Mutating a minibinder against a TlpA family protein disulfide reductase

The starting design was a 69-residue minibinder that laid three strands against a largely loop-built surface of its target, a TlpA family protein disulfide reductase from the Terrabacteria group. All structures and binding effects described here were computed, and none was measured.

Target sequence: MARKEPLTGASGVARVSRPSADFTLPLFSGGNLTLSSLRGKPVVINFWASWCVPCREEAPILERTWRLYKDKGVTFIGVDIQDRESDARAYIKEFGITYPNGPDIGGKFTIDYGVSGIPVTFFVNREGLIVSRWVGAINERILVSRIEDLLR

Starting binder sequence: PEVRIFKMEDGRYLVFVGVERLQRVQDTDELVPAKLYVLLIYEGEELAGLTRAQIEAKAVRRAERVLAQ

Structure prediction before any mutation:
Amino acid sequence: MARKEPLTGASGVARVSRPSADFTLPLFSGGNLTLSSLRGKPVVINFWASWCVPCREEAPILERTWRLYKDKGVTFIGVDIQDRESDARAYIKEFGITYPNGPDIGGKFTIDYGVSGIPVTFFVNREGLIVSRWVGAINERILVSRIEDLLR
Amino acid sequence: PEVRIFKMEDGRYLVFVGVERLQRVQDTDELVPAKLYVLLIYEGEELAGLTRAQIEAKAVRRAERVLAQ
């Protein structure tokens, strides 16, 4: 049964699940990725910048976790904000990031997602709804917990 | 605190203020420290005529108010 808010859900913390704003992300690896093309799969979306120290602190955790889960039906997307392209590419190389990344040119996706800070990680279910988010550097325990929730 | 300022195409400004705070884990009482840049959005007229230093001070005060909630 579809609901605007689960009755068994959050007690005073979790907000209503809401649609993820669609986007077409030009990829550093070439080509584009449209978020709505991933319906049917959970998506982890991470907003970052190369100059962002806590983003750099979590980057190894994100890549390691991506490698554990990439064959389990979830995908990761990195959205680089307010960055020089060369610095963003250097960041990707430095941390060996293998999931898709591209720039938020003009800041539109930052605004559409209501980004209140970086790093921020959004957890999008198979129907394209944002079901949770984490603002600030994320640790492995929390990241894995949110992904397992998406895969249930 | 570190402040970074970026102008958008539509004339608005994105201002990032580096902070550390405790964040509650959803559906629990657990608090976890999180380092982040708080993002503040300003209309162009809100910053008109201000120096870089004045913008930074304005942003730091606003970020402090946000975190004090």
């Amino acid at each position: 049964m579809a609901r605007k808010e689960p009755l068994t859900g959050a007690s005073g913390v979790a907000r209503v699940s809401r649609p993820s704003a669609d986007f077409t992300l030009p990829l550093f690896s070439g080509g584009n990725l449209t978020l709505s093309s991933l319906r049917g799969k959970p998506v982890v979306i991470n907003f970052w910048a190369s100059w962002c120290v806590p983003c750099r602190e979590e980057a190894p955790i994100l890549e390691r976790t991506w490698r554990l889960y990439k064959d389990k039906g979830v995908t990761f997307i990195g959205v680089d904000i307010q960055d020089r392209e060369s610095d963003a590419r250097a960041y990707i190389k430095e941390f060996g990031i293998t999931y898709p990344n591209g720039p938020d040119i003009g800041g539109k996706f930052t605004i559409d997602y209501g980004v209140s800070g970086i790093p921020v990680t959004f957890f999008v279910n198979r129907e394209g709804l944002i079901v949770s988010r984490w603002v600030g550097a994320i640790n492995e325990r929390i990241l894995v917990s949110r992904i397992e929730d998406l895969l249930r | 605190p570190e402040v970074r300022i970026f102008k958008m195409e539509d004339g608005r400004y994105l201002v990032f203020v580096g902070v550390e705070r405790l964040q509650r884990v959803q559906d629990t009482d657990e608090l976890v420290p999180a380092k982040l840049y708080v993002l503040l959005i300003y209309e162009g007229e809100e910053l008109a005529g201000l120096t870089r230093a004045q913008i930074e001070a304005k942003a730091v005060r606003r970020a402090e108010r946000v975190l004090a909630q």

The binder's third strand was fastened by backbone hydrogen bonds, from Lys35, Tyr37 and Leu39 to the target's Ala137, Ile118 and Ser116, respectively. Binder residues Arg4, Phe6, Phe16 and Tyr37 gathered around the target's Trp51, while Phe6, Leu14 and Phe16 met its Gln82. Elsewhere, the binder's Gln23 and Val32 rested against target Trp134, and its Glu30 and Lys35 formed salt bridges with target Arg141 and Glu57. Each candidate was made from, and compared with, the best design so far, called the reference.

The R4S/L36V double mutation was predicted to compromise affinity for the target severely. On the binder's first strand, Arg4 had leaned on target Trp51, whereas serine found no lasting partner. On the third, Leu36 had only grazed the target, and valine settled against its Gly117 and Gly136. Other contacts changed too, with binder Phe16 leaving target Gln82. Uncovering the tryptophan may have been costly, but the two mutations' effects could not be separated.

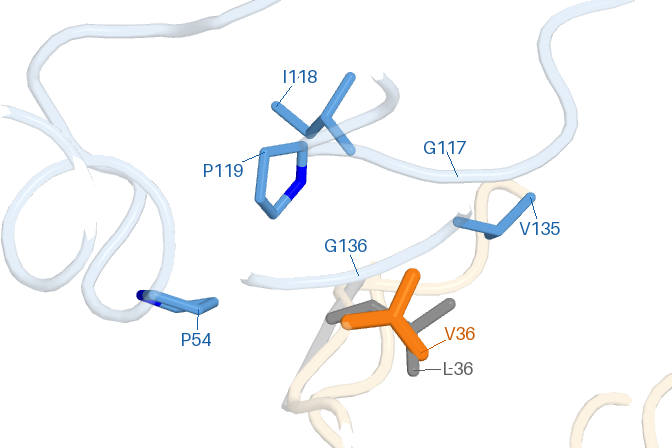
L36V is shown with the old side chain in gray, the new one in orange and target residues, including Gly117, Ile118 and Gly136, in blue. Each close-up shows one of several predicted models, with close polar atoms joined by dashes; some don't hold up in repeat predictions, and the text doesn't count them.

Following L36I, the modelled complex was less stable. Isoleucine made closer contact with target Leu7 and Val135, but the neighbouring binder residue, Lys35, lost its backbone hydrogen bond to target Ala137. A side chain that branches right beside the backbone may have disturbed the pairing of this strand.

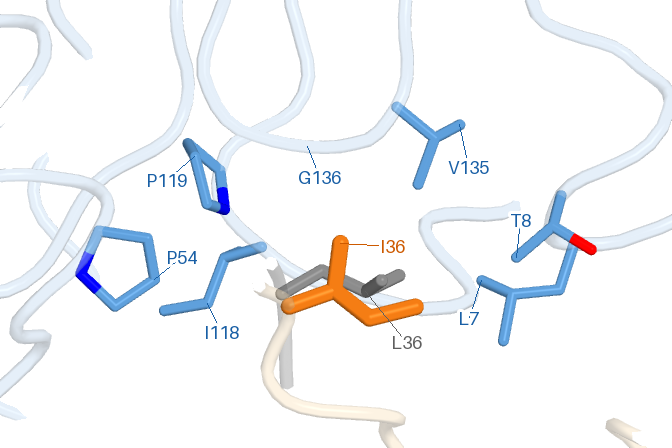
L36I is shown with target Leu7, Pro54, Pro119 and Val135.

The prediction for L39T was weaker binding. Threonine preserved the third strand's backbone hydrogen bond to target Ser116 and still touched that residue, but gave up leucine's contact with target Val115. A shorter, more polar side chain probably covered this loop less well.

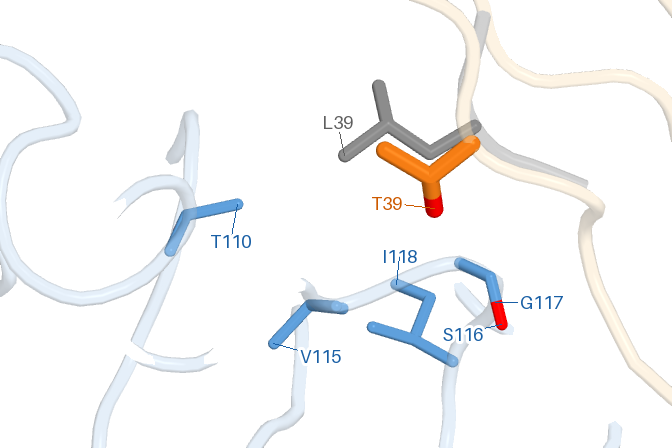
L39T appears beside target Val115, Ser116 and Gly117.

The L39H mutation was also expected to reduce affinity. Histidine likewise held on to target Ser116 and lost Val115, and binder Phe16 came away from target Ile118. Two polar replacements of different sizes had fared alike, suggesting that leucine's hydrophobic character mattered here.

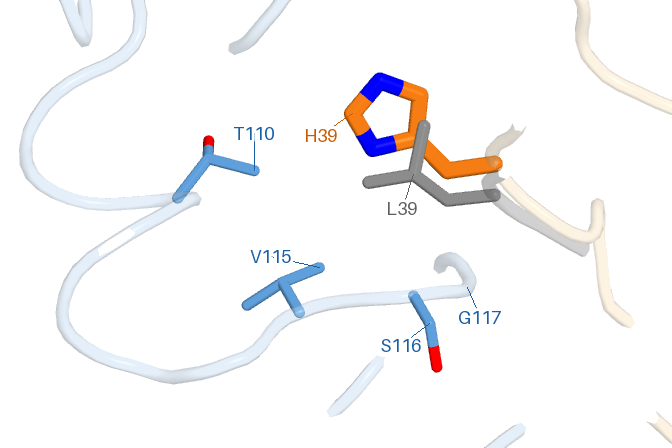
L39H is drawn with target Thr110, Val115 and Ser116.

With F6K, the computed complex was about as stable as before. Phe6, on the first strand, had touched both Trp51 and Gln82 of the target. Lysine left the tryptophan but stayed against Gln82 and hydrogen bonded to it. The polar bond may have offset the lost aromatic contact, although the binder also shifted, which blurred the comparison. The mutation was not kept.

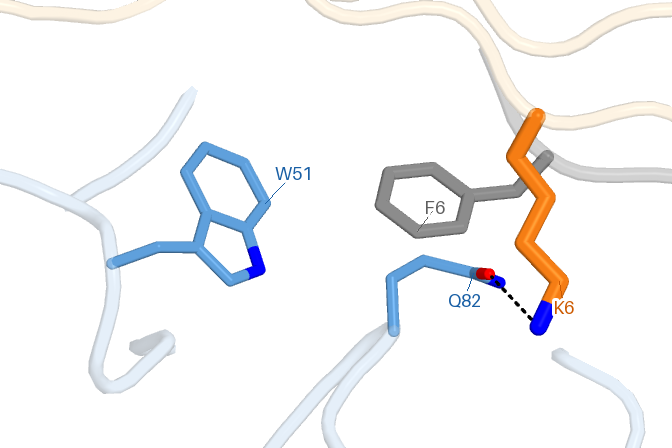
F6K is shown with target Trp51 and Gln82.

According to the prediction, Y37S would weaken binding. The tyrosine on the third strand had lain against target Trp51, Cys52 and Pro54. Serine retained only the backbone hydrogen bond to target Ile118, so the loss probably reflected the nonpolar surface that the ring had buried.

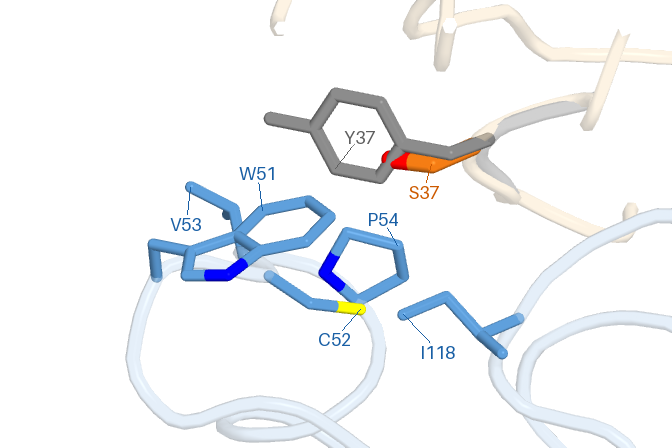
Y37S appears among target Trp51, Cys52, Pro54 and Ile118.

The Q23L mutation left predicted affinity essentially unchanged. Gln23, on the second strand, had touched target Trp134 and hydrogen bonded to the backbone of Val135. Leucine did neither, and met target Gly9 as the binder moved into a different position. That rearrangement may have made up for the losses. The starting design remained the reference.

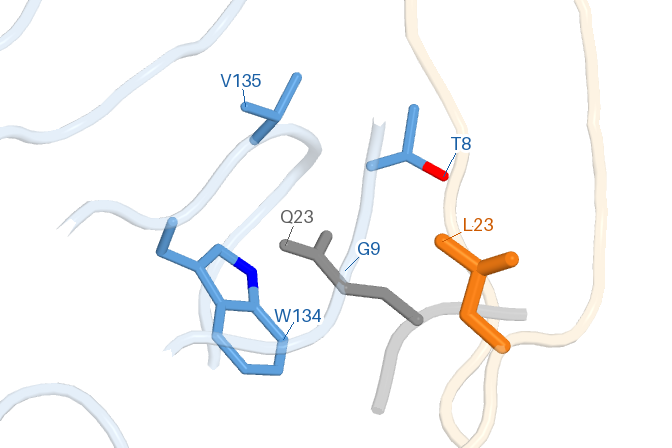
Q23L is drawn with target Gly9, Trp134 and Val135.

Following M8Q, the modelled complex was more stable. Methionine on the first strand had rested on target Ile111, whereas glutamine formed a hydrogen bond with target Gln82. An amide can both donate and accept hydrogen bonds, making it a natural partner for another amide. This apparently outweighed the lost packing, which included binder Gln26 on target Val13 and binder Leu39 on target Val115. The candidate became the reference.

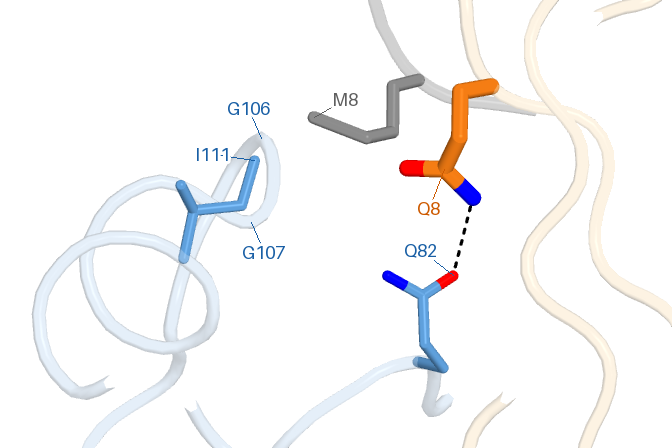
M8Q is shown with target Gln82, Gly107 and Ile111.

Adding A34V was predicted to make binding stronger. Alanine on the third strand had scarcely reached the target stretch from Val135 to Ala137. Valine, with two more carbons, sat against target Trp134 and Gly136. It probably filled spare room at the interface, and valine is also well suited to strands. The reference now carried M8Q/A34V.

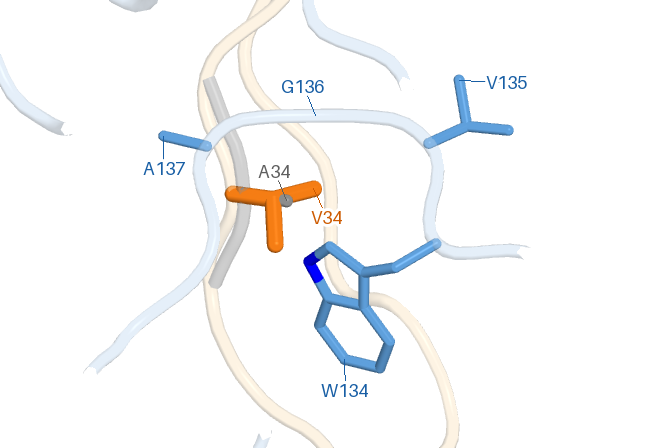
A34V appears beside target Trp134, Val135, Gly136 and Ala137.

The Q8N/E30R pair sharply lowered computed affinity. Asparagine, one methylene shorter than glutamine, lost the hydrogen bond to target Gln82 and only brushed it. In a binder loop, Arg30 replaced the salt bridge to target Arg141 with two positive charges close together. A contact that the reference made between binder Val25 and target Trp134 also disappeared. Both mutations looked unfavorable, and their shares of the damage were unknown.

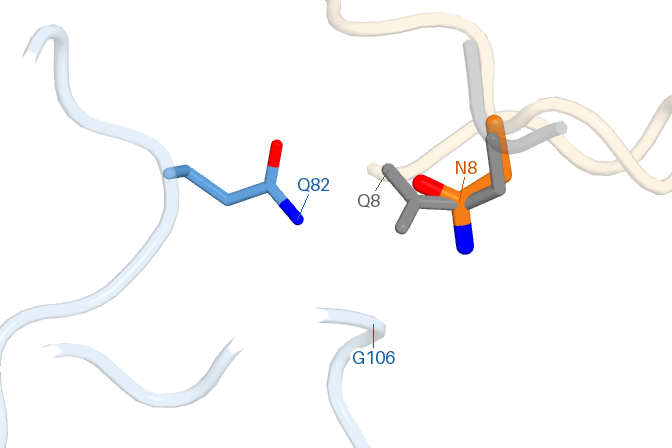
Q8N is drawn with target Gln82 and Gly106.

After E2D, the complex was predicted to be about equally stable. Neither glutamate nor aspartate at this binder loop position made a persistent contact with the target, and the charge was conserved. The reference stayed as it was.

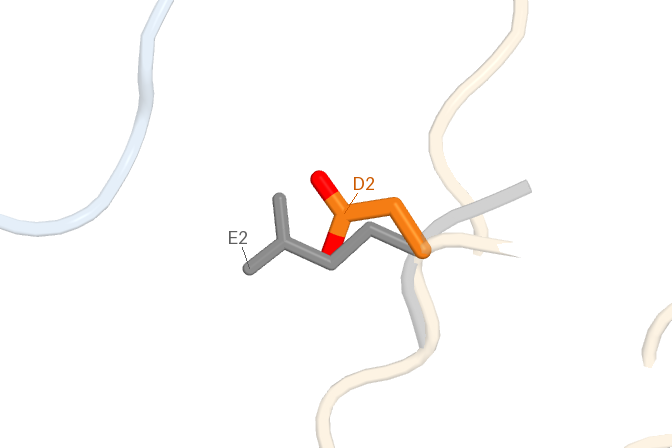
E2D is shown with no target residue near enough to be drawn.

In the model, Q23F made binding weaker. Phenylalanine lay against target Ser11 and Gly12, abandoning glutamine's contact with Trp134 and its hydrogen bond to the Val135 backbone. Binder Val25 also left Trp134. The new contacts near the target's N-terminus, including one from binder Leu67 to Leu7, seemed insufficient compensation.

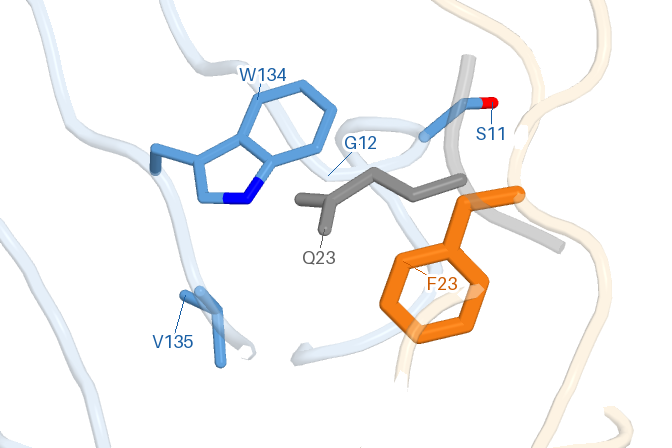
Q23F appears with target Ser11, Gly12, Trp134 and Val135.

The Q26E mutation had little effect on expected affinity and was not carried forward. In the current reference, this binder loop glutamine touched target Arg15 and hydrogen bonded to it. Glutamate formed salt bridges with both Arg15 and Arg146 of the target. Charged groups must shed water to pair, which may explain why the exchange brought no clear gain.

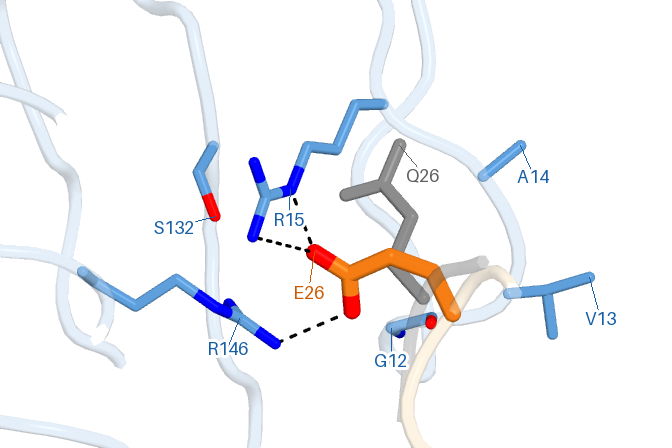
Q26E is shown with target Val13, Arg15 and Arg146.

Following Q23V, the computed complex was less stable. Valine touched target Ser11 in place of Trp134, and its side chain could not hydrogen bond to the Val135 backbone. Binder Val32 gained a contact with target Ile142, but this apparently did not replace what glutamine had supplied.

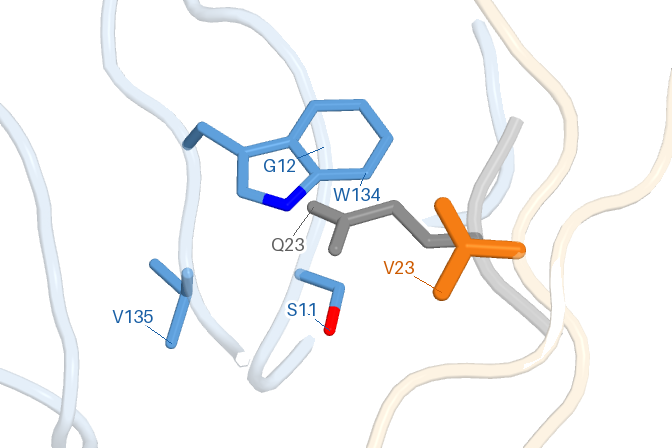
Q23V is drawn beside target Ser11, Trp134 and Val135.

With R4F, predicted binding was much the same, and the reference kept its arginine. Both side chains lay against target Trp51. Arginine's flat guanidinium group and a phenyl ring can each pack against a tryptophan, so covering it may have mattered more than carrying a charge.

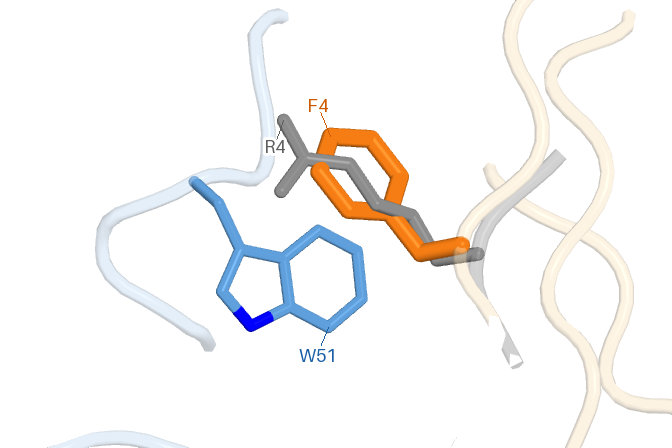
R4F is shown next to target Trp51.

The V34L mutation was predicted to preserve affinity without improving it. Leucine traded valine's contacts with target Trp134 and Gly136 for one with Val135, and binder Val25 lost its hold on Trp134. Meanwhile, binder Gln23 and Gln26 gained hydrogen bonds to target Ser11 and the Val13 backbone, respectively. Gains and losses appeared to cancel, and valine stayed.

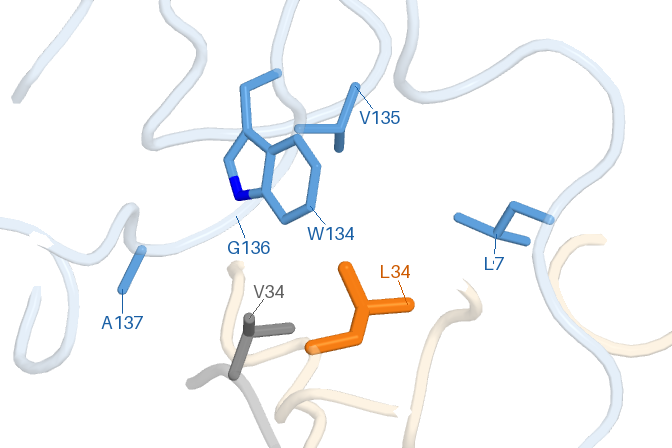
V34L appears with target Trp134, Val135 and Gly136.

Following E2D/L14W, the modelled complex was more stable. Binder position 2 still had no lasting contact. On the second strand, Leu14 had touched only target Gln82, while tryptophan kept that contact and extended across Gly107, Thr110 and Ile111. Since E2D alone had made little difference to the same reference, the gain most likely came from the broad indole ring covering more of the target. Both mutations passed into the new reference.

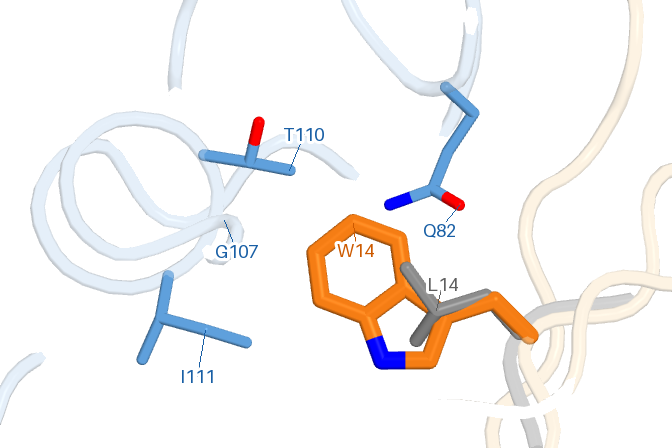
L14W is drawn with target Gln82, Gly107, Thr110 and Ile111.

The prediction for Q23I was weaker binding. Isoleucine stayed against target Trp134 but lacked the hydrogen bond to the Val135 backbone, and binder Val25 again lost its contact with Trp134. This suggested that glutamine offered more than packing. Among the nonpolar replacements, only leucine had broken even, on an earlier reference and with the binder repositioned.

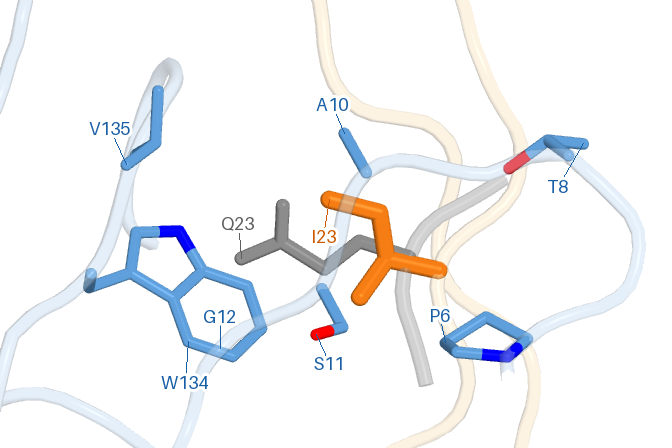
Q23I is shown among target Ser11, Gly12, Trp134 and Val135.

The best design overall carried E2D/M8Q/L14W/A34V. It was predicted to bind far better than the starting design, and its interface was modelled with confidence.

Final binder sequence: PDVRIFKQEDGRYWVFVGVERLQRVQDTDELVPVKLYVLLIYEGEELAGLTRAQIEAKAVRRAERVLAQ

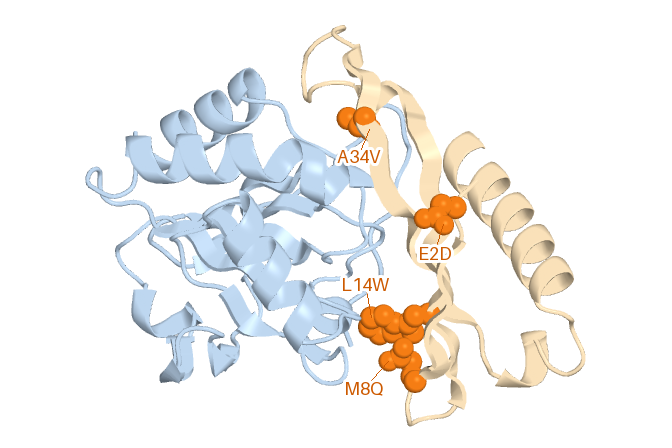
The whole final complex is shown with the target in pale blue, the binder in pale orange and the side chains that differ from the start as orange spheres.

Against this target, the predictions favored a binder whose third strand kept its backbone hydrogen bonds to target Ser116, Ile118 and Ala137. Along that strand they preferred valine or leucine at position 34, leucine at 36 and 39, and a tyrosine ring at 37 over target Trp51, Cys52 and Pro54. The preference at 39 was not fully explained by contacts, since the best design had lost the packing on target Val115. On the other strands they favored Gln8, long enough to hydrogen bond to target Gln82, a broad Trp14 reaching target Thr110 and Ile111, and Gln23 bonded to the target's Val135 backbone. Binder Phe16, Val32 and Lys35 also formed part of the interface but were never varied.

The predictions tolerated phenylalanine at binder position 4, lysine at 6, glutamate at 26 and aspartate at 2. They disfavored serine at 37, threonine or histidine at 39, isoleucine at 36, and phenylalanine, valine or isoleucine at 23. With less certainty, because the mutations came in pairs, they also argued against serine at 4, valine at 36, a shorter amide at 8, and a positive charge in place of Glu30 opposite the target's Arg141.